# Side-chain substitutions in a minibinder against a Maridesulfovibrio cupin

## The starting design

The starting design is a helical minibinder of 65 residues, modelled against a cupin domain-containing protein from Maridesulfovibrio.

Target sequence: MNINETATLFSNGTIEFEGQSKSCCDLPWNQHPAFKGVALKNLLSAAETDGGLSSHIVKIEPGCTLEEHIHEAQWELHEVISGQGTANLSGKKMNYSTGRMTVIPKGCLHSVTAGENGLVILAKFFPGAS

Starting binder: VSDEEFNFWVQELLDLFKHKAKRNGLKSVAEVKKYFPRYFKNFSPRIVKEIEKELKKFFRKLRKR

A model of the two together, with the target as the first chain:
Amino acid sequence: MNINETATLFSNGTIEFEGQSKSCCDLPWNQHPAFKGVALKNLLSAAETDGGLSSHIVKIEPGCTLEEHIHEAQWELHEVISGQGTANLSGKKMNYSTGRMTVIPKGCLHSVTAGENGLVILAKFFPGAS
Amino acid sequence: VSDEEFNFWVQELLDLFKHKAKRNGLKSVAEVKKYFPRYFKNFSPRIVKEIEKELKKFFRKLRKR
Repeated sequence: MNINETATLFSNGTIEFEGQSKSCCDLPWNQHPAFKGVALKNLLSAAETDGGLSSHIVKIEPGCTLEEHIHEAQWELHEVISGQGTANLSGKKMNYSTGRMTVIPKGCLHSVTAGENGLVILAKFFPGAS
Repeated sequence: VSDEEFNFWVQELLDLFKHKAKRNGLKSVAEVKKYFPRYFKNFSPRIVKEIEKELKKFFRKLRKR
């Protein structure tokens, strides 16, 4: 799939900590163990923020689905940074498109399907997921 | 994968499996596996081992209620 410039900048960008920086281009893409065509890049771990938050980028190949799942302990923010698709949040369908953001409460079942151009989501968890 | 990423995936999957087990009356690891064949089809042995361990604990706690 082709990723737009913004998603590339986030995937290969820099995270600034107190007195230190982390280069995201050195971080690996890992395939999701259950969902075909879904890869994650862990940007910011729960350990690095003392449990305050965590973040990863989700890359979904065209027509593939981040299948139904749930986070019982975290609120999640989805920020679409490339492509388009559709989501189901507890039975409500909605469109994902670049620039849109979705809040997913604790305990909310959700799934996300990428459109024909794929989908890239910057995901954040509060408190940090681990 | 790092240990932290592994723990994230395991917890994500456990949250789902426990939720569906409670909602659908699933009472064993075998029933969870039957309910989620596509998920378990691609799991590494490391993930399966950890999930089974935690689900066994979960069902033991439910039977004590």

The binder's first helix supplies most of the interface. Its Phe8 sits among target Leu40, His56, His71, Phe125 and Ala129, while its Glu5 and Trp9 lie beside the target loop that begins at Asn30. Further along, binder Glu12, Asp15, His19 and Lys20 follow a second target loop, from Glu68 to Glu72. From the third helix, Arg38 pairs with target Glu67, and Tyr39 rests on target Ala34 and Phe35.

All structures and outcomes here are computational predictions, untested by experiment. Each candidate carries substitutions in the binder and is compared with the incumbent, the best design up to that point.

## Asp15 to Ser

Against the incumbent, Asp15 to Ser is predicted to bind far more weakly. Aspartate packs against target Ile70 and Glu72 and hydrogen-bonds to the Glu72 backbone. Serine keeps only Ile70, probably being too short to make that bond, and binder Glu12 also loses its hydrogen bond to target His32.

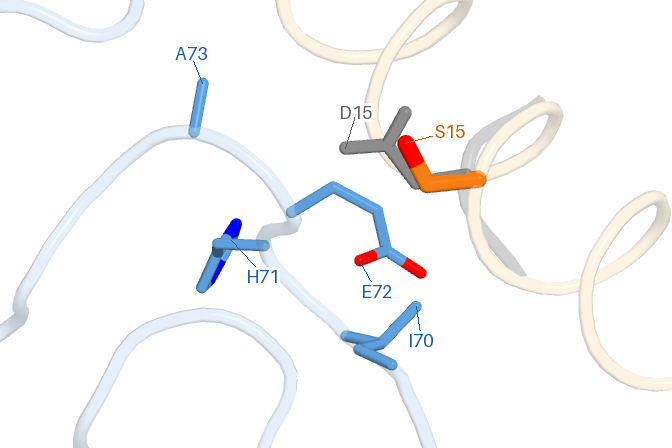
Asp15 to Ser beside target Ile70, His71 and Glu72, with the old side chain gray, the new one orange and target residues blue. Each close-up shows one of several predicted models, with close polar atoms joined by dashes; the discussion ignores those that don't recur across predictions.

## Leu13 to Phe

For Leu13 to Phe, the computed verdict is a gain. Leucine only grazes target Ala34, whereas phenylalanine lies against His32, Pro33 and Ala34. The broad ring plausibly covers loop surface that leucine leaves exposed. This candidate becomes the incumbent.

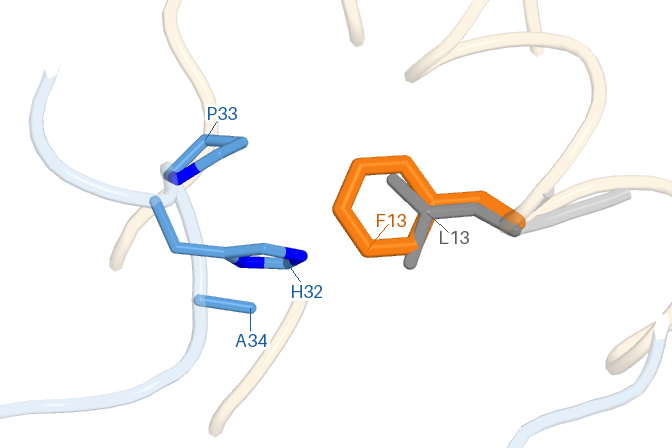
Leu13 to Phe beside target His32, Pro33 and Ala34.

## Glu12 to Lys

The predicted effect of Glu12 to Lys is much weaker binding. Glutamate hydrogen-bonds to target His32 and packs against His69 and His71; with lysine, the binder cannot be placed reliably. This histidine cluster may suit a carboxylate much better than a long, positive side chain.

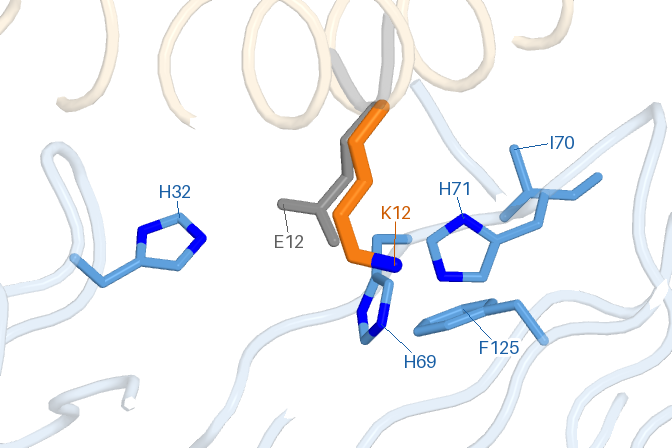
Glu12 to Lys, laid onto the earlier design's pose, near target His32, His69 and His71.

## Phe13 to Leu and Phe43 to Met

With Phe13 to Leu and Phe43 to Met, the modelled interface binds about as well as before. Leucine gives up the ring's packing on target His32, Pro33 and Ala34, but methionine settles on Ala34, which Phe43 only brushes. This and new contacts elsewhere may offset the reversal at position 13. The incumbent keeps both phenylalanines.

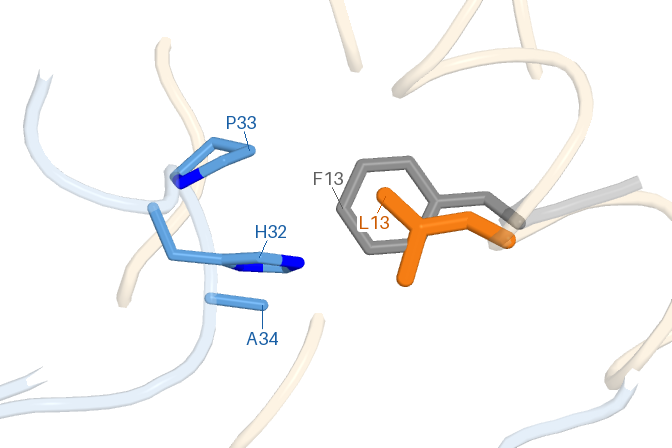
Phe13 to Leu beside target His32, Pro33 and Ala34.

## Glu5 to Asn and Trp9 to Ser

Together, Glu5 to Asn and Trp9 to Ser sharply decrease predicted affinity. In the incumbent, Glu5 only skims target Asn30 and Leu40, while Trp9 packs on Asn30 and Pro33. The candidate has no dependable pose. Removal of the large ring is a plausible cause, although the two effects cannot be separated.

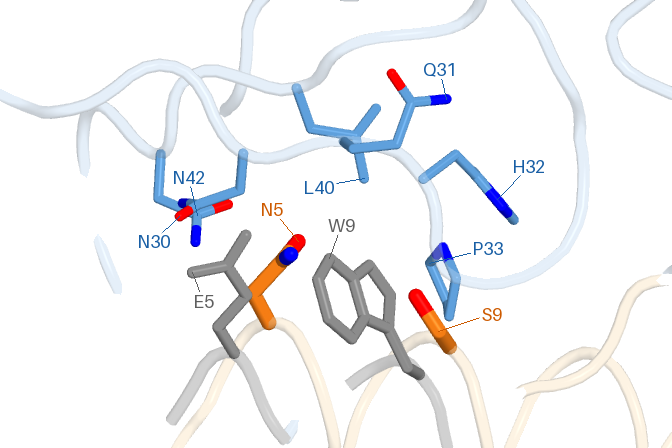
Trp9 to Ser and Glu5 to Asn near target Asn30, Pro33, Leu40 and Asn42.

## Gln11 to Lys and Arg38 to Tyr

The predicted grip loosens greatly with Gln11 to Lys and Arg38 to Tyr. Glutamine's faint contact with target Ser130 disappears. Tyrosine hydrogen-bonds to the target's Ala34 backbone and packs on Phe35, but forfeits arginine's salt bridge to Glu67. That charge pair may be worth more than the new contacts, though Lys11 could also contribute.

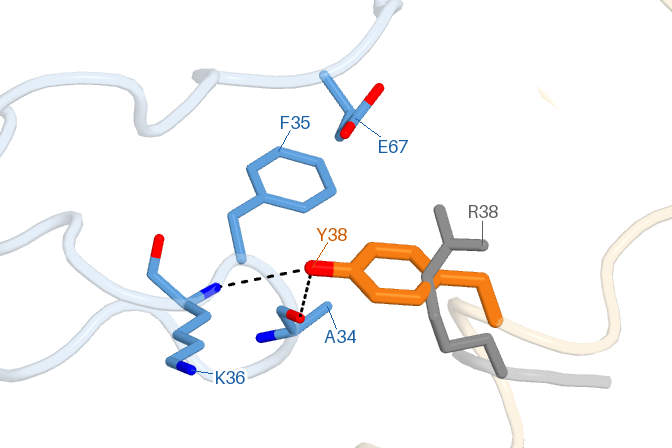
Arg38 to Tyr near target Ala34, Phe35 and Glu67.

## Trp9 to Arg and Glu12 to Pro

Relative to the incumbent, Trp9 to Arg with Glu12 to Pro is computed to be far weaker, and its placement is uncertain. The pair removes both the ring on target Pro33 and the carboxylate beside His32. Proline also tends to break helices, so either substitution could be responsible.

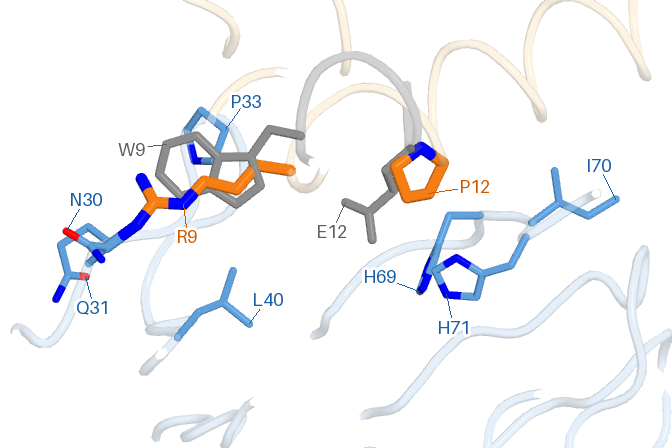
Trp9 to Arg and Glu12 to Pro near target Asn30, Pro33, His69 and His71.

## Phe13 to Tyr

Phe13 to Tyr registers as a large predicted loss. Tyrosine still packs on target His32 but leaves Pro33 and Ala34. It also hydrogen-bonds to His32, while binder Glu12 ceases to do so. The added hydroxyl may shift the ring and compete for Glu12's partner.

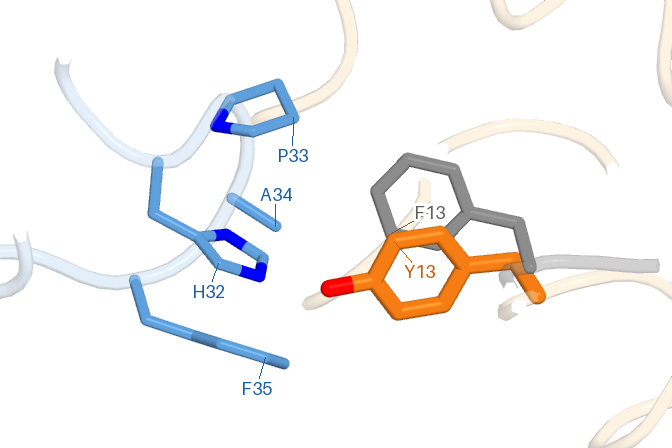
Phe13 to Tyr beside target His32, Pro33, Ala34 and Phe35.

## Val1 to Leu

Val1 to Leu is expected to make binding much weaker. Valine packs on target Asn30, which leucine scarcely reaches. So small a change at the end of the chain does not explain the size of the drop.

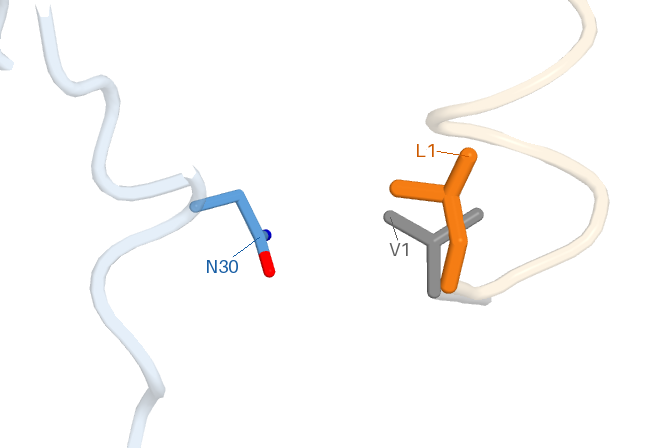
Val1 to Leu beside target Asn30.

## Glu5 to Met

For Glu5 to Met, the interface is predicted to bind better. Glutamate makes only glancing contact with target Asn30 and Leu40, whereas methionine packs on Leu40 and Asn42. A flexible, nonpolar chain probably suits this strand surface better than a charge that no longer has a bonding partner. Met5 joins Phe13 in the new incumbent.

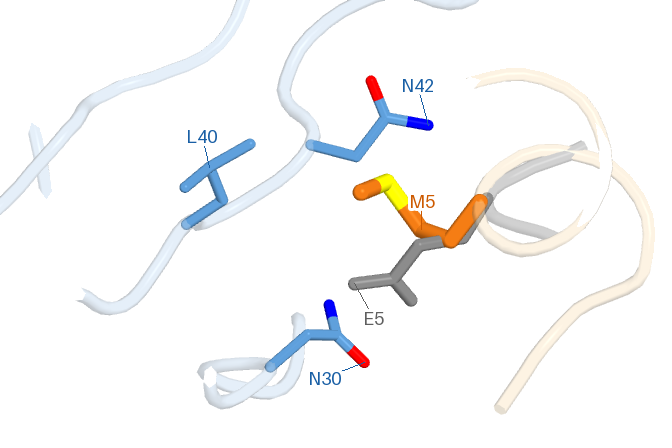
Glu5 to Met near target Asn30, Leu40 and Asn42.

## Asp15 to Ala

Asp15 to Ala decreases the binder's computed affinity. Like serine, alanine retains target Ile70 but loses Glu72 and its backbone hydrogen bond. Binder Glu12 again releases target His32, here bonding to His71, which suggests that Asp15 helps position the helix.

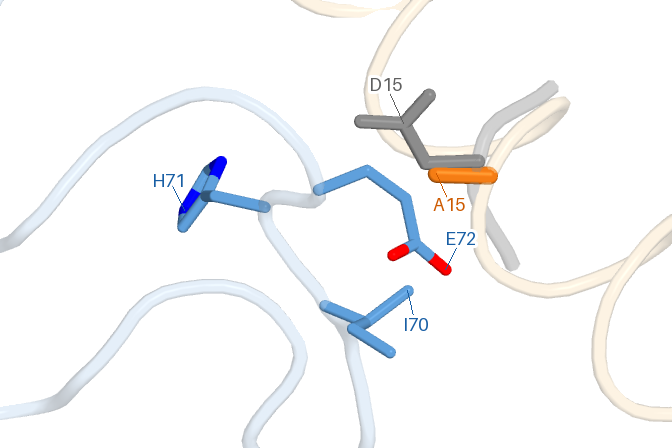
Asp15 to Ala beside target Ile70, His71 and Glu72.

## Asp15 to His and His19 to Tyr

With Asp15 to His and His19 to Tyr, the modelled grip loosens considerably. Tyr19 preserves the packing on target Ile70 and Leu109, but His15 loses Glu72 and hardly meets Ile70. Binder Phe8 also withdraws from target His71 and Phe125. The contacts implicate position 15, without isolating it.

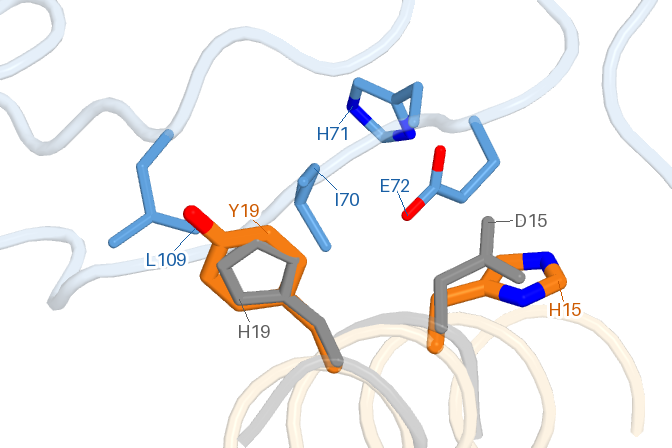
His19 to Tyr and Asp15 to His near target Ile70, Glu72 and Leu109.

## His19 to Ser and Tyr39 to Asp

Compared with the incumbent, His19 to Ser with Tyr39 to Asp is predicted to be weaker. Serine gives up histidine's packing on target Ile70 and Leu109, and aspartate gives up tyrosine's on Ala34 and Phe35, leaving only slight contacts. Both exchange a ring for a small polar group, so either may uncover nonpolar surface.

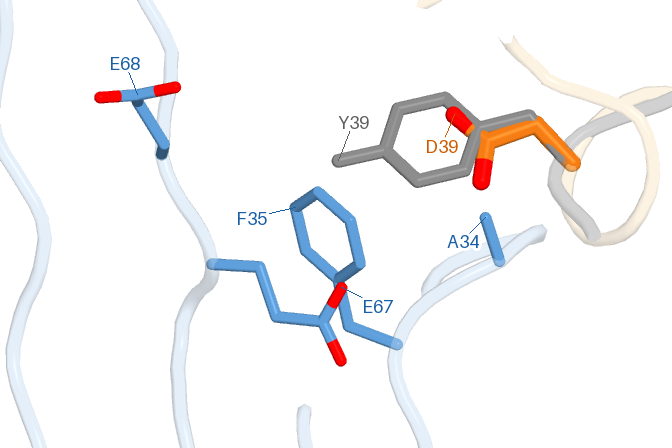
Tyr39 to Asp near target Ala34, Phe35, Glu67 and Glu68.

## Asp15 to Glu

The computed verdict on Asp15 to Glu is a loss. Glutamate keeps the charge but only brushes target Ile70 through Ala73, without the backbone bond to Glu72. Binder Glu12 once more loses its bond to target His32. Charge alone appears insufficient, and aspartate's exact reach probably matters.

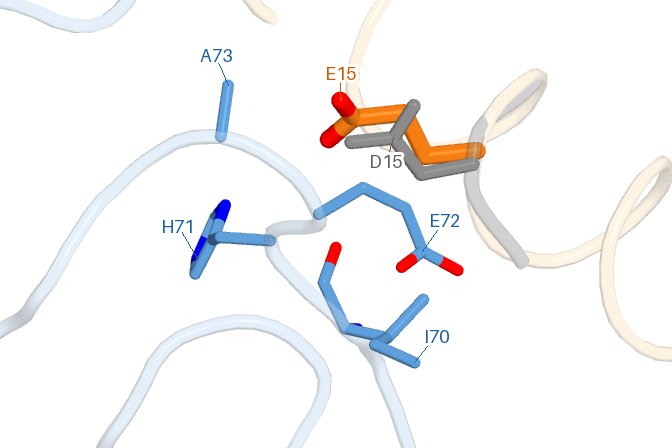
Asp15 to Glu beside target Ile70, His71, Glu72 and Ala73.

## Phe13 to Val

Phe13 to Val is expected to weaken binding. The ring's packing on target His32, Pro33 and Ala34 is lost, and valine makes no lasting contact. Although nonpolar, it seems too short to reach the loop.

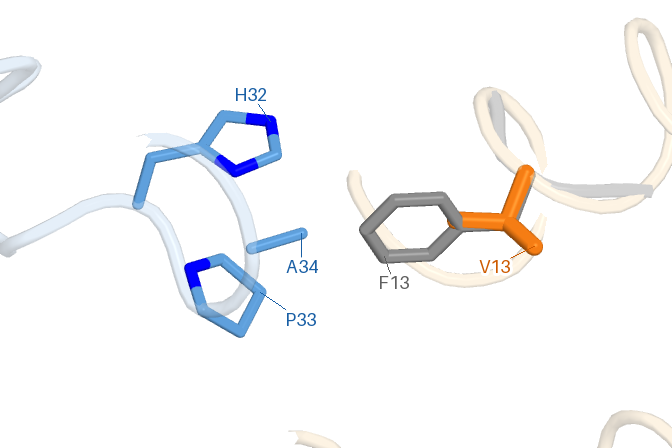
Phe13 to Val near target His32, Pro33 and Ala34.

## Trp9 to Thr

For Trp9 to Thr, the modelled interface binds far worse. Tryptophan packs on target His32 and Pro33 in this incumbent, and threonine keeps only Pro33. Binder Met5 also leaves target Asn42, and Phe13 leaves Pro33, suggesting that bulk at position 9 supports neighbouring contacts.

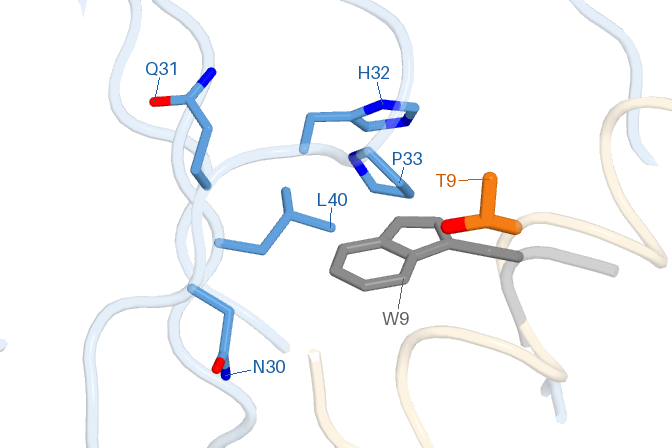
Trp9 to Thr near target Asn30, His32, Pro33 and Leu40.

## Val1 to Met and Trp9 to Phe

Val1 to Met with Trp9 to Phe increases predicted affinity. Methionine has less contact with target Asn30 than valine does. Phenylalanine keeps tryptophan's partners, target His32 and Pro33, and adds Asn30 and Leu40. The smaller ring may fit more snugly, but neither substitution is tested alone. Both pass into the new incumbent.

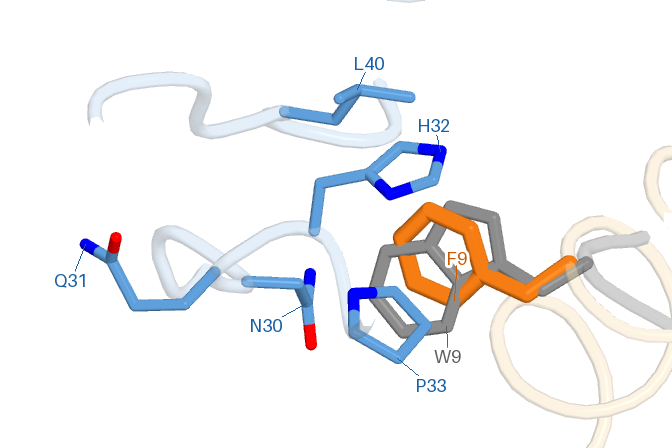
Trp9 to Phe near target Asn30, His32, Pro33 and Leu40.

## His19 to Tyr

With His19 to Tyr, the predicted grip is essentially unchanged, and the incumbent stays. Either ring packs on target Ile70 and Leu109. This tolerance, albeit in a later design, points to His15 as the cause of the earlier paired loss.

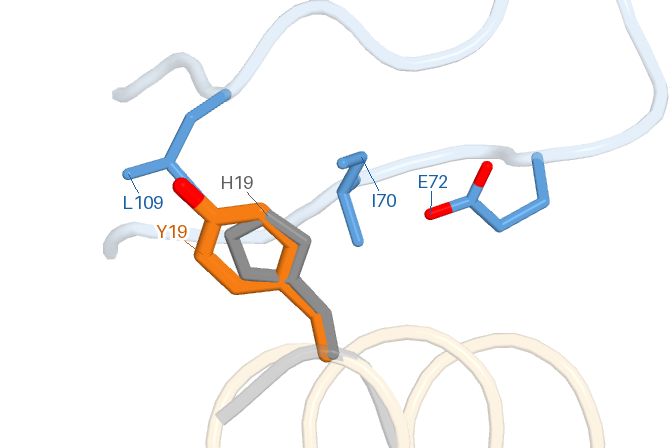
His19 to Tyr near target Ile70, Glu72 and Leu109.

## The final design

The best design carries Val1 to Met, Glu5 to Met, Trp9 to Phe and Leu13 to Phe. It is predicted to bind far better than the starting design, and its interface is modelled with confidence.

Final binder: MSDEMFNFFVQEFLDLFKHKAKRNGLKSVAEVKKYFPRYFKNFSPRIVKEIEKELKKFFRKLRKR

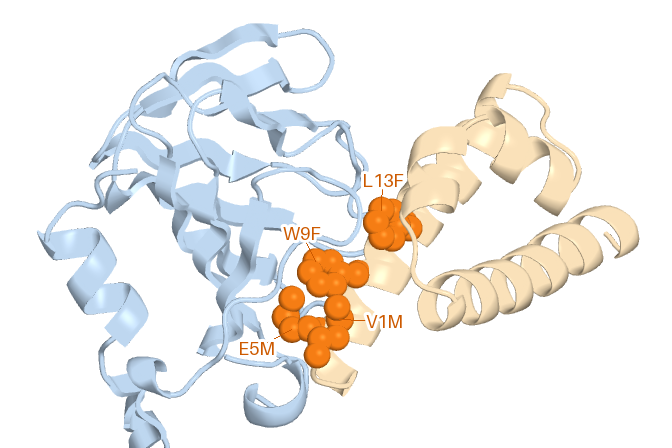
The final complex, with the target pale blue, the binder pale orange and side chains that differ from the start as orange spheres.

## What the target asks of a binder

The predictions favor a nonpolar face on the binder's first helix: methionine at position 5 against target Leu40 and Asn42, an aromatic ring at 9 against His32 and Pro33, and phenylalanine at 13 along His32 to Ala34. Leucine at 13 keeps pace only in the candidate that also has Met43. Binder Phe8 occupies the middle of this interface, although it is never varied.

They also favor two precisely placed binder carboxylates, Glu12 among the target's histidines and Asp15 at its Glu72 backbone. Position 19 accepts histidine or tyrosine. Evidence for keeping binder Arg38 and Tyr39 comes only from paired substitutions, while the salt bridge from Lys20 to target Glu68 is untested.

The substitutions to avoid, on these predictions, are small polar residues at position 9, lysine at 12, tyrosine or valine at 13, every tested replacement of Asp15 and, for unclear reasons, leucine at 1.